The target was the archaeal KRR1 small subunit processome component second KH domain-containing protein.

Target sequence: MQTVYIPKERLRRLKQDRGQVSRVEKLCNCKISIDTDNEFVEVSGEAYGEYTAKNIVYAFGRGFEMDLACKLSEMDYYFSSINLDEALSSEKRIKQVKARIIGESGRTKTYIEQVSGAKISIYGNTVSFIGRIEEINEAETAVNTLIDGGTHRLAYIKMEAAHRKNKADAKKAAF

Starting minibinder sequence: MEQARAFVEILPLEKQENLLRILENPSLRPKVKIENDAAGLSSNPSDEEVEQLMAILREIIARKEAAQ

Computed backbone of the complex, before any changes:
Amino acid sequence: MQTVYIPKERLRRLKQDRGQVSRVEKLCNCKISIDTDNEFVEVSGEAYGEYTAKNIVYAFGRGFEMDLACKLSEMDYYFSSINLDEALSSEKRIKQVKARIIGESGRTKTYIEQVSGAKISIYGNTVSFIGRIEEINEAETAVNTLIDGGTHRLAYIKMEAAHRKNKADAKKAAF
Amino acid sequence: MEQARAFVEILPLEKQENLLRILENPSLRPKVKIENDAAGLSSNPSDEEVEQLMAILREIIARKEAAQ
Repeated sequence: MQTVYIPKERLRRLKQDRGQVSRVEKLCNCKISIDTDNEFVEVSGEAYGEYTAKNIVYAFGRGFEMDLACKLSEMDYYFSSINLDEALSSEKRIKQVKARIIGESGRTKTYIEQVSGAKISIYGNTVSFIGRIEEINEAETAVNTLIDGGTHRLAYIKMEAAHRKNKADAKKAAF
Repeated sequence: MEQARAFVEILPLEKQENLLRILENPSLRPKVKIENDAAGLSSNPSDEEVEQLMAILREIIARKEAAQ
């Protein structure tokens, strides 16, 4: 049995939509019970099913919609998260960095998603990613550059270089 | 590394092979954070921890291949 802690607001959304819960139970061959008062989810099943369902629920807790979170049941999809509390010294800097990652009218986040293929969620003080490992590598390259204080231009140059390298490596592996 | 072995043992073969491929590519390594947590590793594991995890994965995969 595994326990997953997610924000109360996200738990309430799960409790209100049994279809999403049943979907995860079916995908992972597990049983899910929600405890809104104590702010956790319990997952029971075979070990790999518990692990997979834990990943899906946790990703939903970080702000992803369930359609996307459920891709974590696929063998080539991964979840990654950067905790801005650990990376930055103040709430003021965290707010500034979040704004830089989103960009004006969401354009920065949209461009990073377009180039990398990864999906990004900014929720609370975390920046989270779902995608294939190469896609996450590319998106995190841009995001880490922005966290470190780099310009948007530098972030894009580095991400685009990583993207070209990963494409080249994928072609080589196919032969 | 006892926790790491227990974690990777539960994975399907395809997932074990994917994780090994990721760890063998240094530019991809730190990107498997949820797997690191499940294995009892830090979000930024040492080179020694990564090498030990790769050795465990190779052992498991070789065992499964021998069983066909």

Every structure and outcome described here was computed rather than measured, so whatever is said about binding is a prediction.

Let's begin with K33G, in the binder's fourth helix. This mutant ranked about level with the starting design, which stayed on as the parent sequence, meaning the best design so far. The binder's Lys33 had only grazed the target's Ser81, and glycine made no lasting contact. In this setting, the lysine apparently had little to lose.

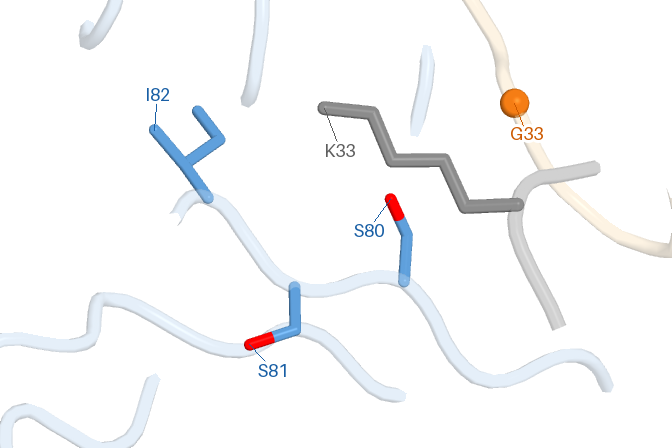
The K33G mutation is shown with the old side chain in gray, the new residue in orange, and the target's Ser80, Ser81 and Ile82 in blue. These views use one predicted model apiece and draw its polar contacts as dashes; the text counts only contacts that most of the models share.

L28A, in the third helix, scored below the parent sequence. The binder's Leu28 had rested against the target's Asn137, whereas the much shorter alanine held no steady contact. Next door, the backbone of the binder's Ser27 lost its hydrogen bond to that same asparagine. Leucine probably supplied the reach and shape needed to sit against this target helix, and it was retained.

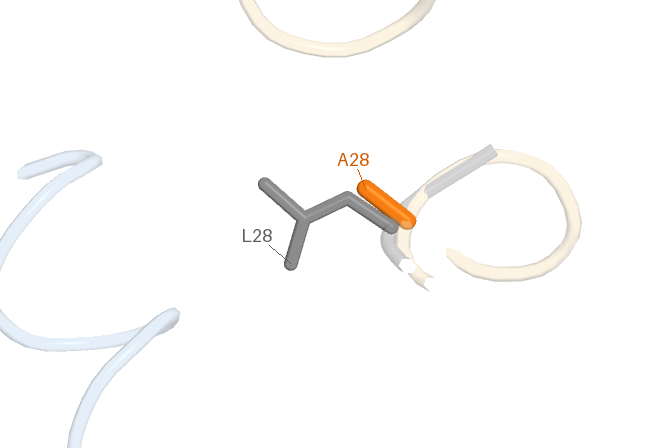
The L28A site is shown with the old binder laid onto the new pose, and no target residue is near enough to draw.

In the first helix, I10A brought a predicted loss and was dropped. The binder's Ile10 had packed against the target's Ala47, but alanine only brushed that residue and the neighboring Tyr48. A target alanine offers just a methyl group, so the binder likely had to provide the bulk that closed the gap.

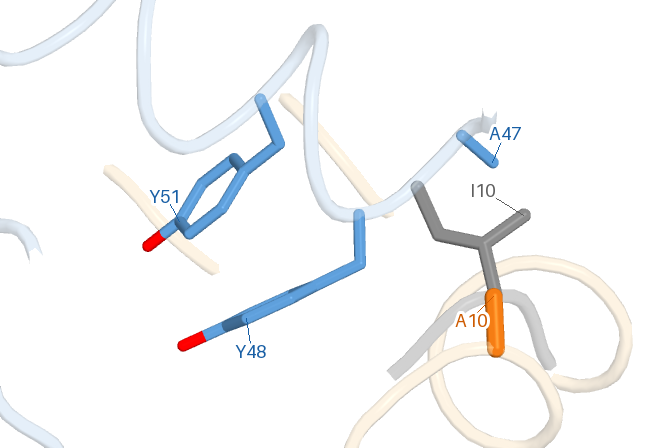
The I10A mutation appears beside the target's Ala47, Tyr48 and Tyr51.

Back at binder position 33, K33N made no appreciable difference to the ranking and was not kept. A faint contact with the target's Ser81 gave way to an equally faint one with Ser80. Taken with the glycine mutant, this suggested that the position was contributing little in the starting design.

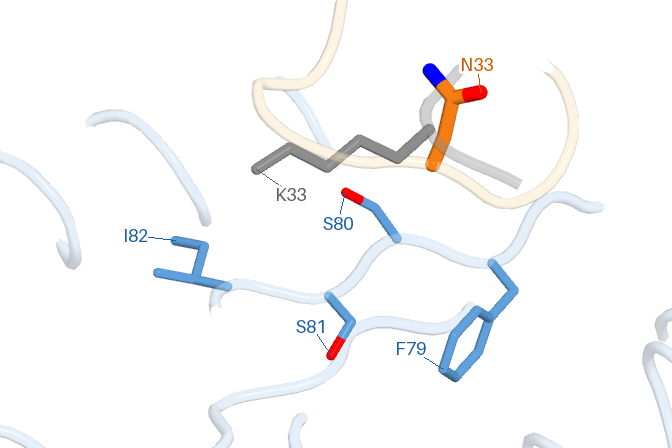
The target's Phe79, Ser80, Ser81 and Ile82 are drawn near K33N.

The I22L mutant, altered in the second helix, ranked worse than the parent sequence and was set aside. Leucine lay against the target's Tyr78 and Ile133 just as isoleucine had, although elsewhere the binder's Ile34 lost contact with the target's Asn55. The two side chains are the same size, but isoleucine branches at the beta carbon, closer to the backbone. That shape may have mattered, though the unchanged local partners did not explain the result.

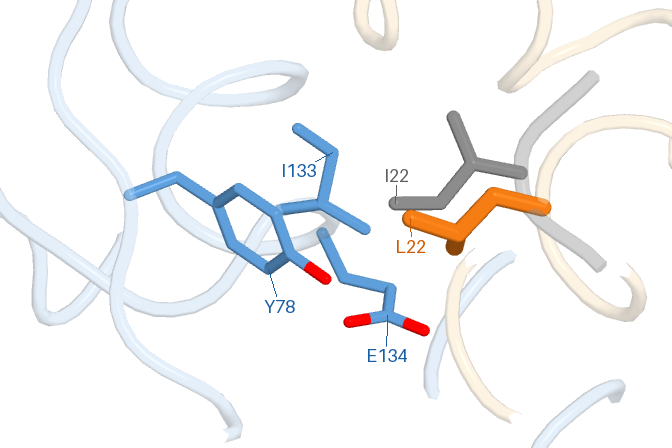
I22L is shown with the target's Tyr78, Ile133 and Glu134.

What about P12Q, in the loop after the first helix? It scored below the parent sequence, so proline stayed. The binder's Pro12 had touched both Tyr48 and Met75 of the target, and glutamine kept only the methionine. The binder's Lys15 picked up the target's Tyr78, while the binder's Ser27 lost its backbone hydrogen bond to the target's Asn137. Proline's ring both stiffens a loop and offers a compact nonpolar surface, and a flexible, polar glutamine plausibly did neither as well.

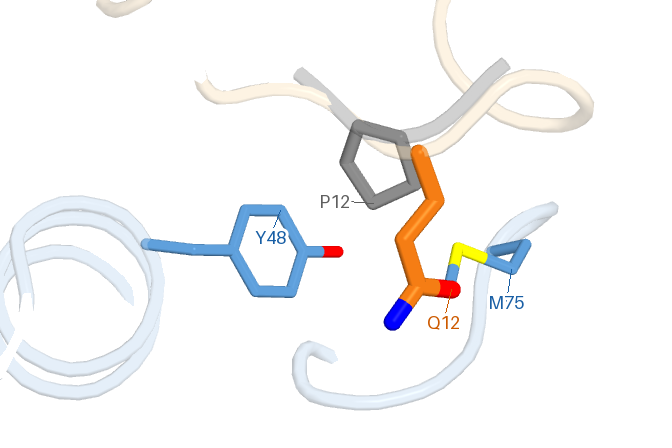
The P12Q mutation is seen next to the target's Tyr48 and Met75.

N36Y, in the fourth helix, gave a predicted gain and became the new parent sequence. Neither asparagine nor tyrosine made a steady contact with the target here, so the contact changes all lay elsewhere. The binder's Lys15 and Val32 both came to rest on the target's Tyr78, while the hydrogen bond from the binder's Ser27 to the target's Asn137 disappeared. The larger aromatic side chain may have altered how the binder settled around Tyr78, but that is an inference about an indirect effect.

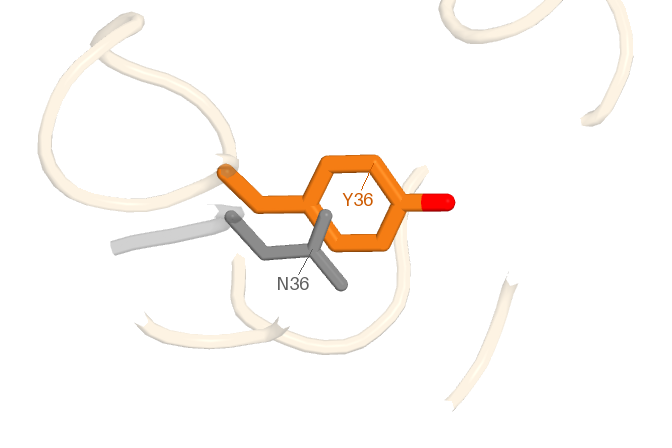
The N36Y site is shown with no target residue close enough to be included.

With Tyr36 now in the binder, the neighboring mutation E35F ranked about the same as the parent sequence and was not adopted. The binder's Glu35 had hydrogen-bonded to the target's Tyr51 and leaned on both that ring and Tyr78, whereas phenylalanine merely skimmed Tyr51. The binder's Lys15 and Leu28 also let go of the target's Tyr78 and Glu134, respectively. In return, the binder's Asp37 formed a salt bridge with the target's Lys54, and the binder's Ala38 met Tyr51. These changes may have roughly cancelled.

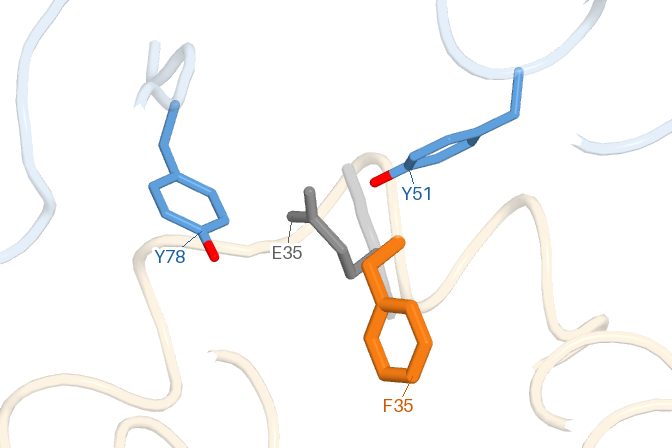
E35F is drawn alongside the target's Tyr51 and Tyr78.

The L28R mutant ranked worse, and the parent sequence stood. By this stage the binder's Leu28 lay against the target's Ile133, Glu134 and Asn137. Arginine kept Ile133, formed a salt bridge with Glu134 and hydrogen-bonded to the target's Asn166, but gave up Asn137. The binder's Lys31 gained contact with the target's Ile136, while the binder's Val32 and Glu35 both came off the target's Tyr78. Notice that new polar bonds did not guarantee improvement: they apparently failed to repay the lost packing.

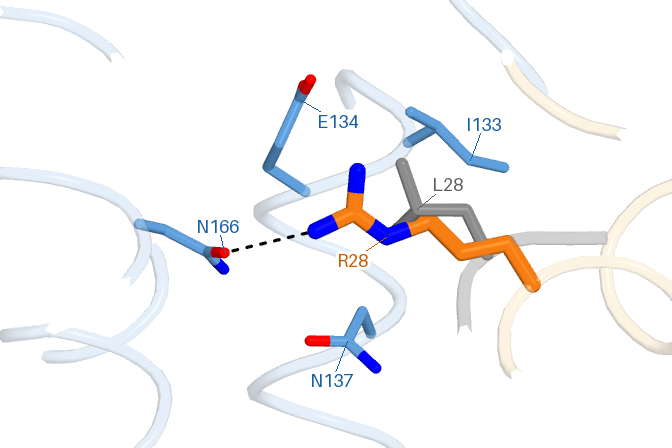
The target's Ile133, Glu134, Asn137 and Asn166 are shown around L28R.

I22V produced neither a predicted gain nor a loss, and isoleucine was kept. Valine, though smaller, still reached the target's Tyr78 and Ile133. The binder's Asn18 moved its hydrogen bond from the target's Met75 backbone to Tyr78 and also touched Asp76. Elsewhere, the binder's Asp37 paired with the target's Lys54, and the binder's Leu28 lost the target's Glu134. Valine shares the beta branch that leucine lacks, so branching may have mattered more than size at position 22, although the two mutants had different parent sequences.

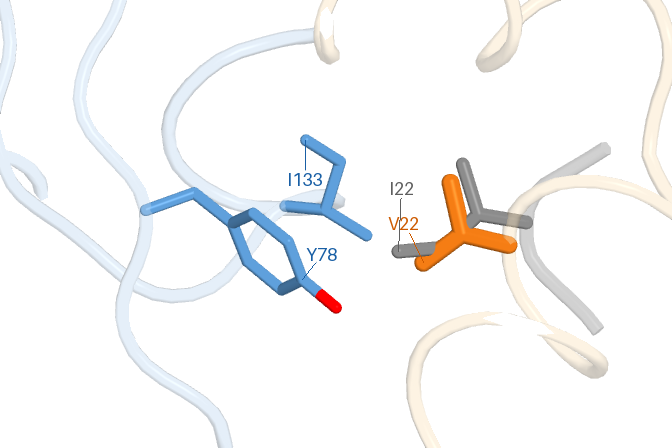
I22V appears with the target's Tyr78 and Ile133.

K15Q, also in the second helix, scored on a par with the parent sequence and went no further. The binder's Lys15 had hydrogen-bonded to the backbone of the target's Met75 and packed against Met75 and Tyr78. Glutamine stayed against the methionine but turned to the target's Tyr48 for packing and a hydrogen bond. The binder's Ala38 gained the target's Tyr51, while the binder's Asn18 and Glu35 lost their hydrogen bonds and its Leu28 slipped off the target's Glu134. This looked like a different arrangement of similar worth.

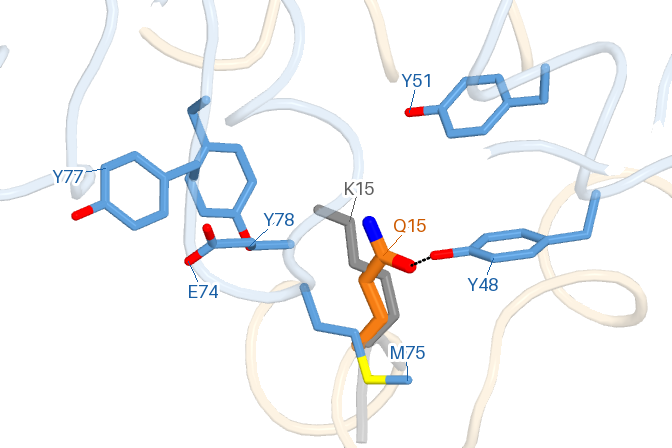
K15Q is shown among the target's Tyr48, Tyr51, Glu74, Met75, Tyr77 and Tyr78.

For L28I, the result was a predicted loss, so leucine remained. Isoleucine held on to the target's Ile133 and Asn137 but not Glu134. Other mutants had shed that contact without falling in the ranking, so it was unlikely to be the whole explanation. A beta-branched side chain may have fitted this surface, or the binder's own helix, less comfortably.

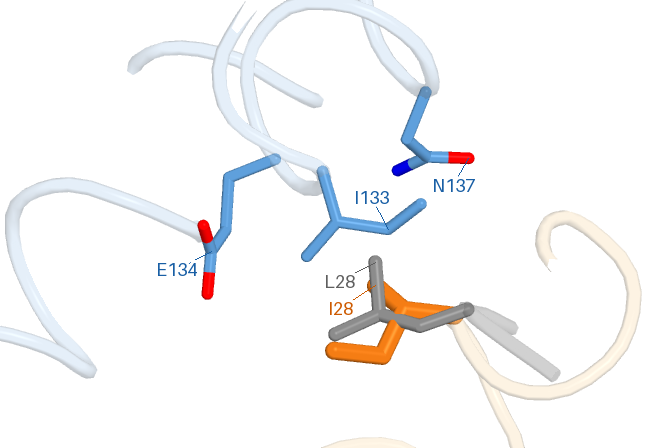
The L28I mutation is pictured with the target's Ile133, Glu134 and Asn137.

L11F, in the first loop, left the ranking essentially where it was and was not carried forward. The binder's Leu11 had contacted the target's Tyr48, and phenylalanine reached both Tyr48 and Tyr51. The binder's Asn18 also gained a hydrogen bond to the target's Tyr78. There seemed to be room for an aromatic ring, but the added contacts brought no clear predicted benefit.

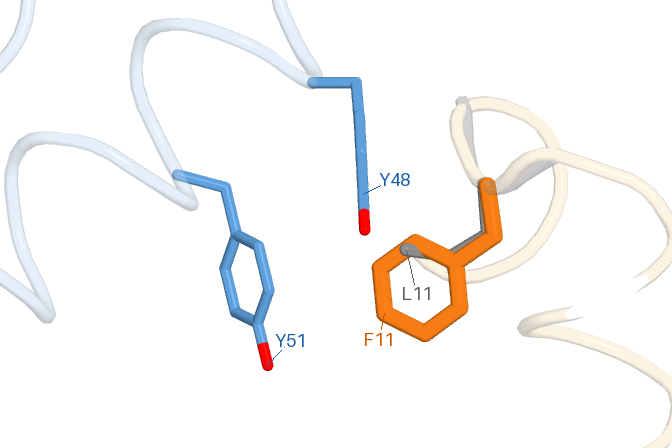
The target's Tyr48 and Tyr51 are drawn beside L11F.

In the second helix, N18D scored above the parent sequence and replaced it. The binder's Asn18 had hydrogen-bonded to the backbone of the target's Met75. Aspartate instead hydrogen-bonded to the target's Tyr78 and packed against it. Aspartate is nearly the same shape as asparagine, but its charged carboxylate is a good acceptor for a tyrosine hydroxyl. Asparagine had reached this tyrosine in the I22V and L11F mutants with no net benefit, so the charge may have been what counted.

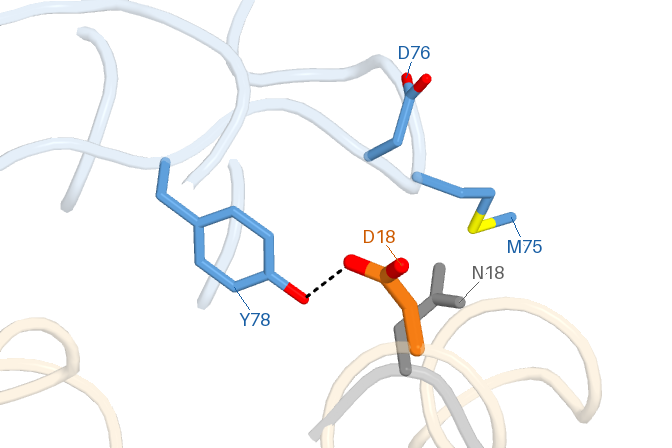
N18D is shown near the target's Met75, Asp76 and Tyr78.

On the binder carrying Asp18 and Tyr36, the third-helix mutation S27A ranked neither better nor worse, and serine stayed. Both residues made only glancing contact with the target's Asn137. The hydrogen bond seen earlier at this position had come from the backbone, which fits the idea that the serine hydroxyl added little.

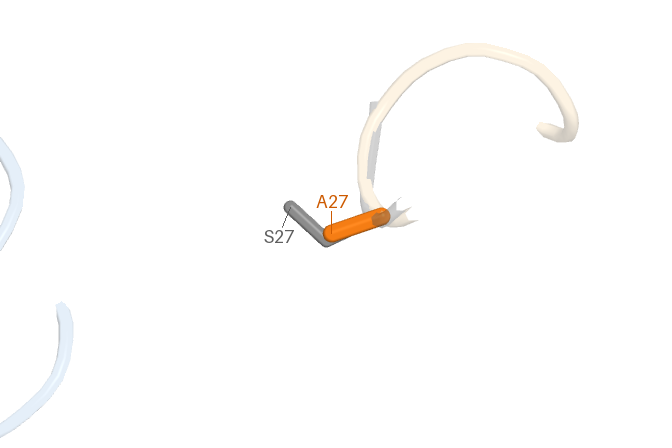
The S27A site is shown without target residues, since none lies close enough.

The L28K mutant scored far below the parent sequence and was discarded. Lysine lay against the target's Glu134 and formed a salt bridge with it, but lost leucine's contacts with the target's Ile133 and Asn137. As with arginine, matching the nearby negative charge seemed a poor trade for a nonpolar side chain that fitted across the patch.

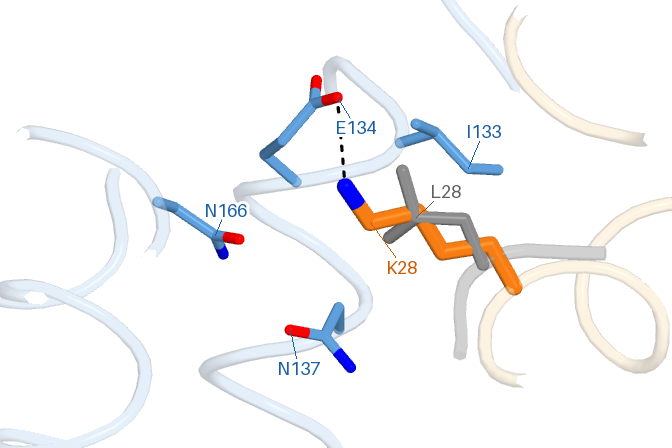
L28K is drawn with the target's Ile133, Glu134, Asn137 and Asn166.

K31G, at the end of the third helix, ranked better than the parent sequence and was kept. The binder's Lys31 had packed against the target's Ile133, Asn137 and Glu140, forming a salt bridge with the glutamate. Glycine only brushed the target's Phe79, Ser80, Ile133, Ile136 and Glu140. However, the binder's Lys33 now took over the salt bridge to Glu140 and added a hydrogen bond to the target's Ser80. Removing the long side chain may have cleared space, or freed the backbone, for this other lysine to engage.

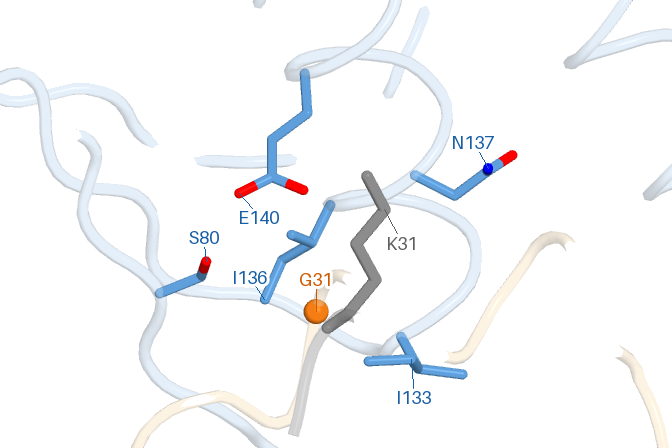
The K31G mutation is shown with the target's Ser80, Ile133, Ile136, Asn137 and Glu140.

That mutant, combining N18D, K31G and N36Y, was the best design overall. It ranked far better than the starting design, and its interface was predicted with confidence.

Final sequence: MEQARAFVEILPLEKQEDLLRILENPSLRPGVKIEYDAAGLSSNPSDEEVEQLMAILREIIARKEAAQ

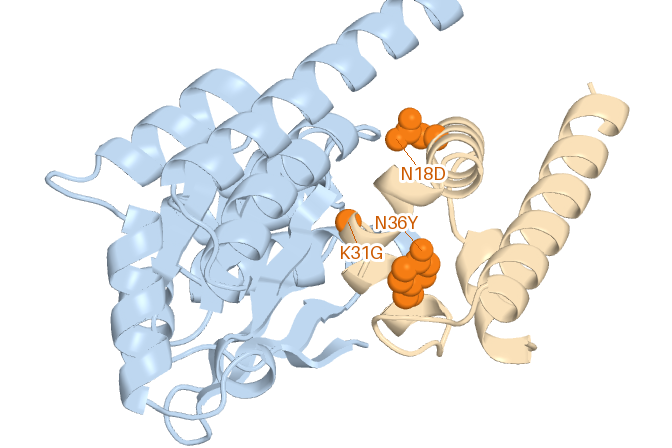
The whole final complex is shown with the target in pale blue, the binder in pale orange, and the N18D, K31G and N36Y changes as orange spheres.

So what did this target want from a binder? The predictions favored surrounding the target's Tyr78, using the binder's Lys15, Asp18, Ile22, Val32 and Glu35. Aspartate was preferred to asparagine at position 18, and a beta-branched isoleucine or valine to leucine at 22. They also favored nonpolar cover for the target's Ala47, Tyr48, Tyr51 and Met75, supplied by the binder's Phe7, Ile10, Leu11 and Pro12. Phenylalanine was tolerated at 11 and 35, as was glutamine at 15.

Along the target helix bearing Ile133, Glu134 and Asn137, the favored binder had leucine at 28, with its Arg21 providing the salt bridge to Glu134. Glycine at 31 went together with a lysine at 33 that reached the target's Ser80 and Glu140, and tyrosine at 36 seemed to help indirectly. The changes to avoid, according to the predictions, were trimming the binder's Ile10 to alanine, exchanging its Pro12 for glutamine, and making its Leu28 smaller, differently branched or positively charged, with lysine there giving the largest predicted loss.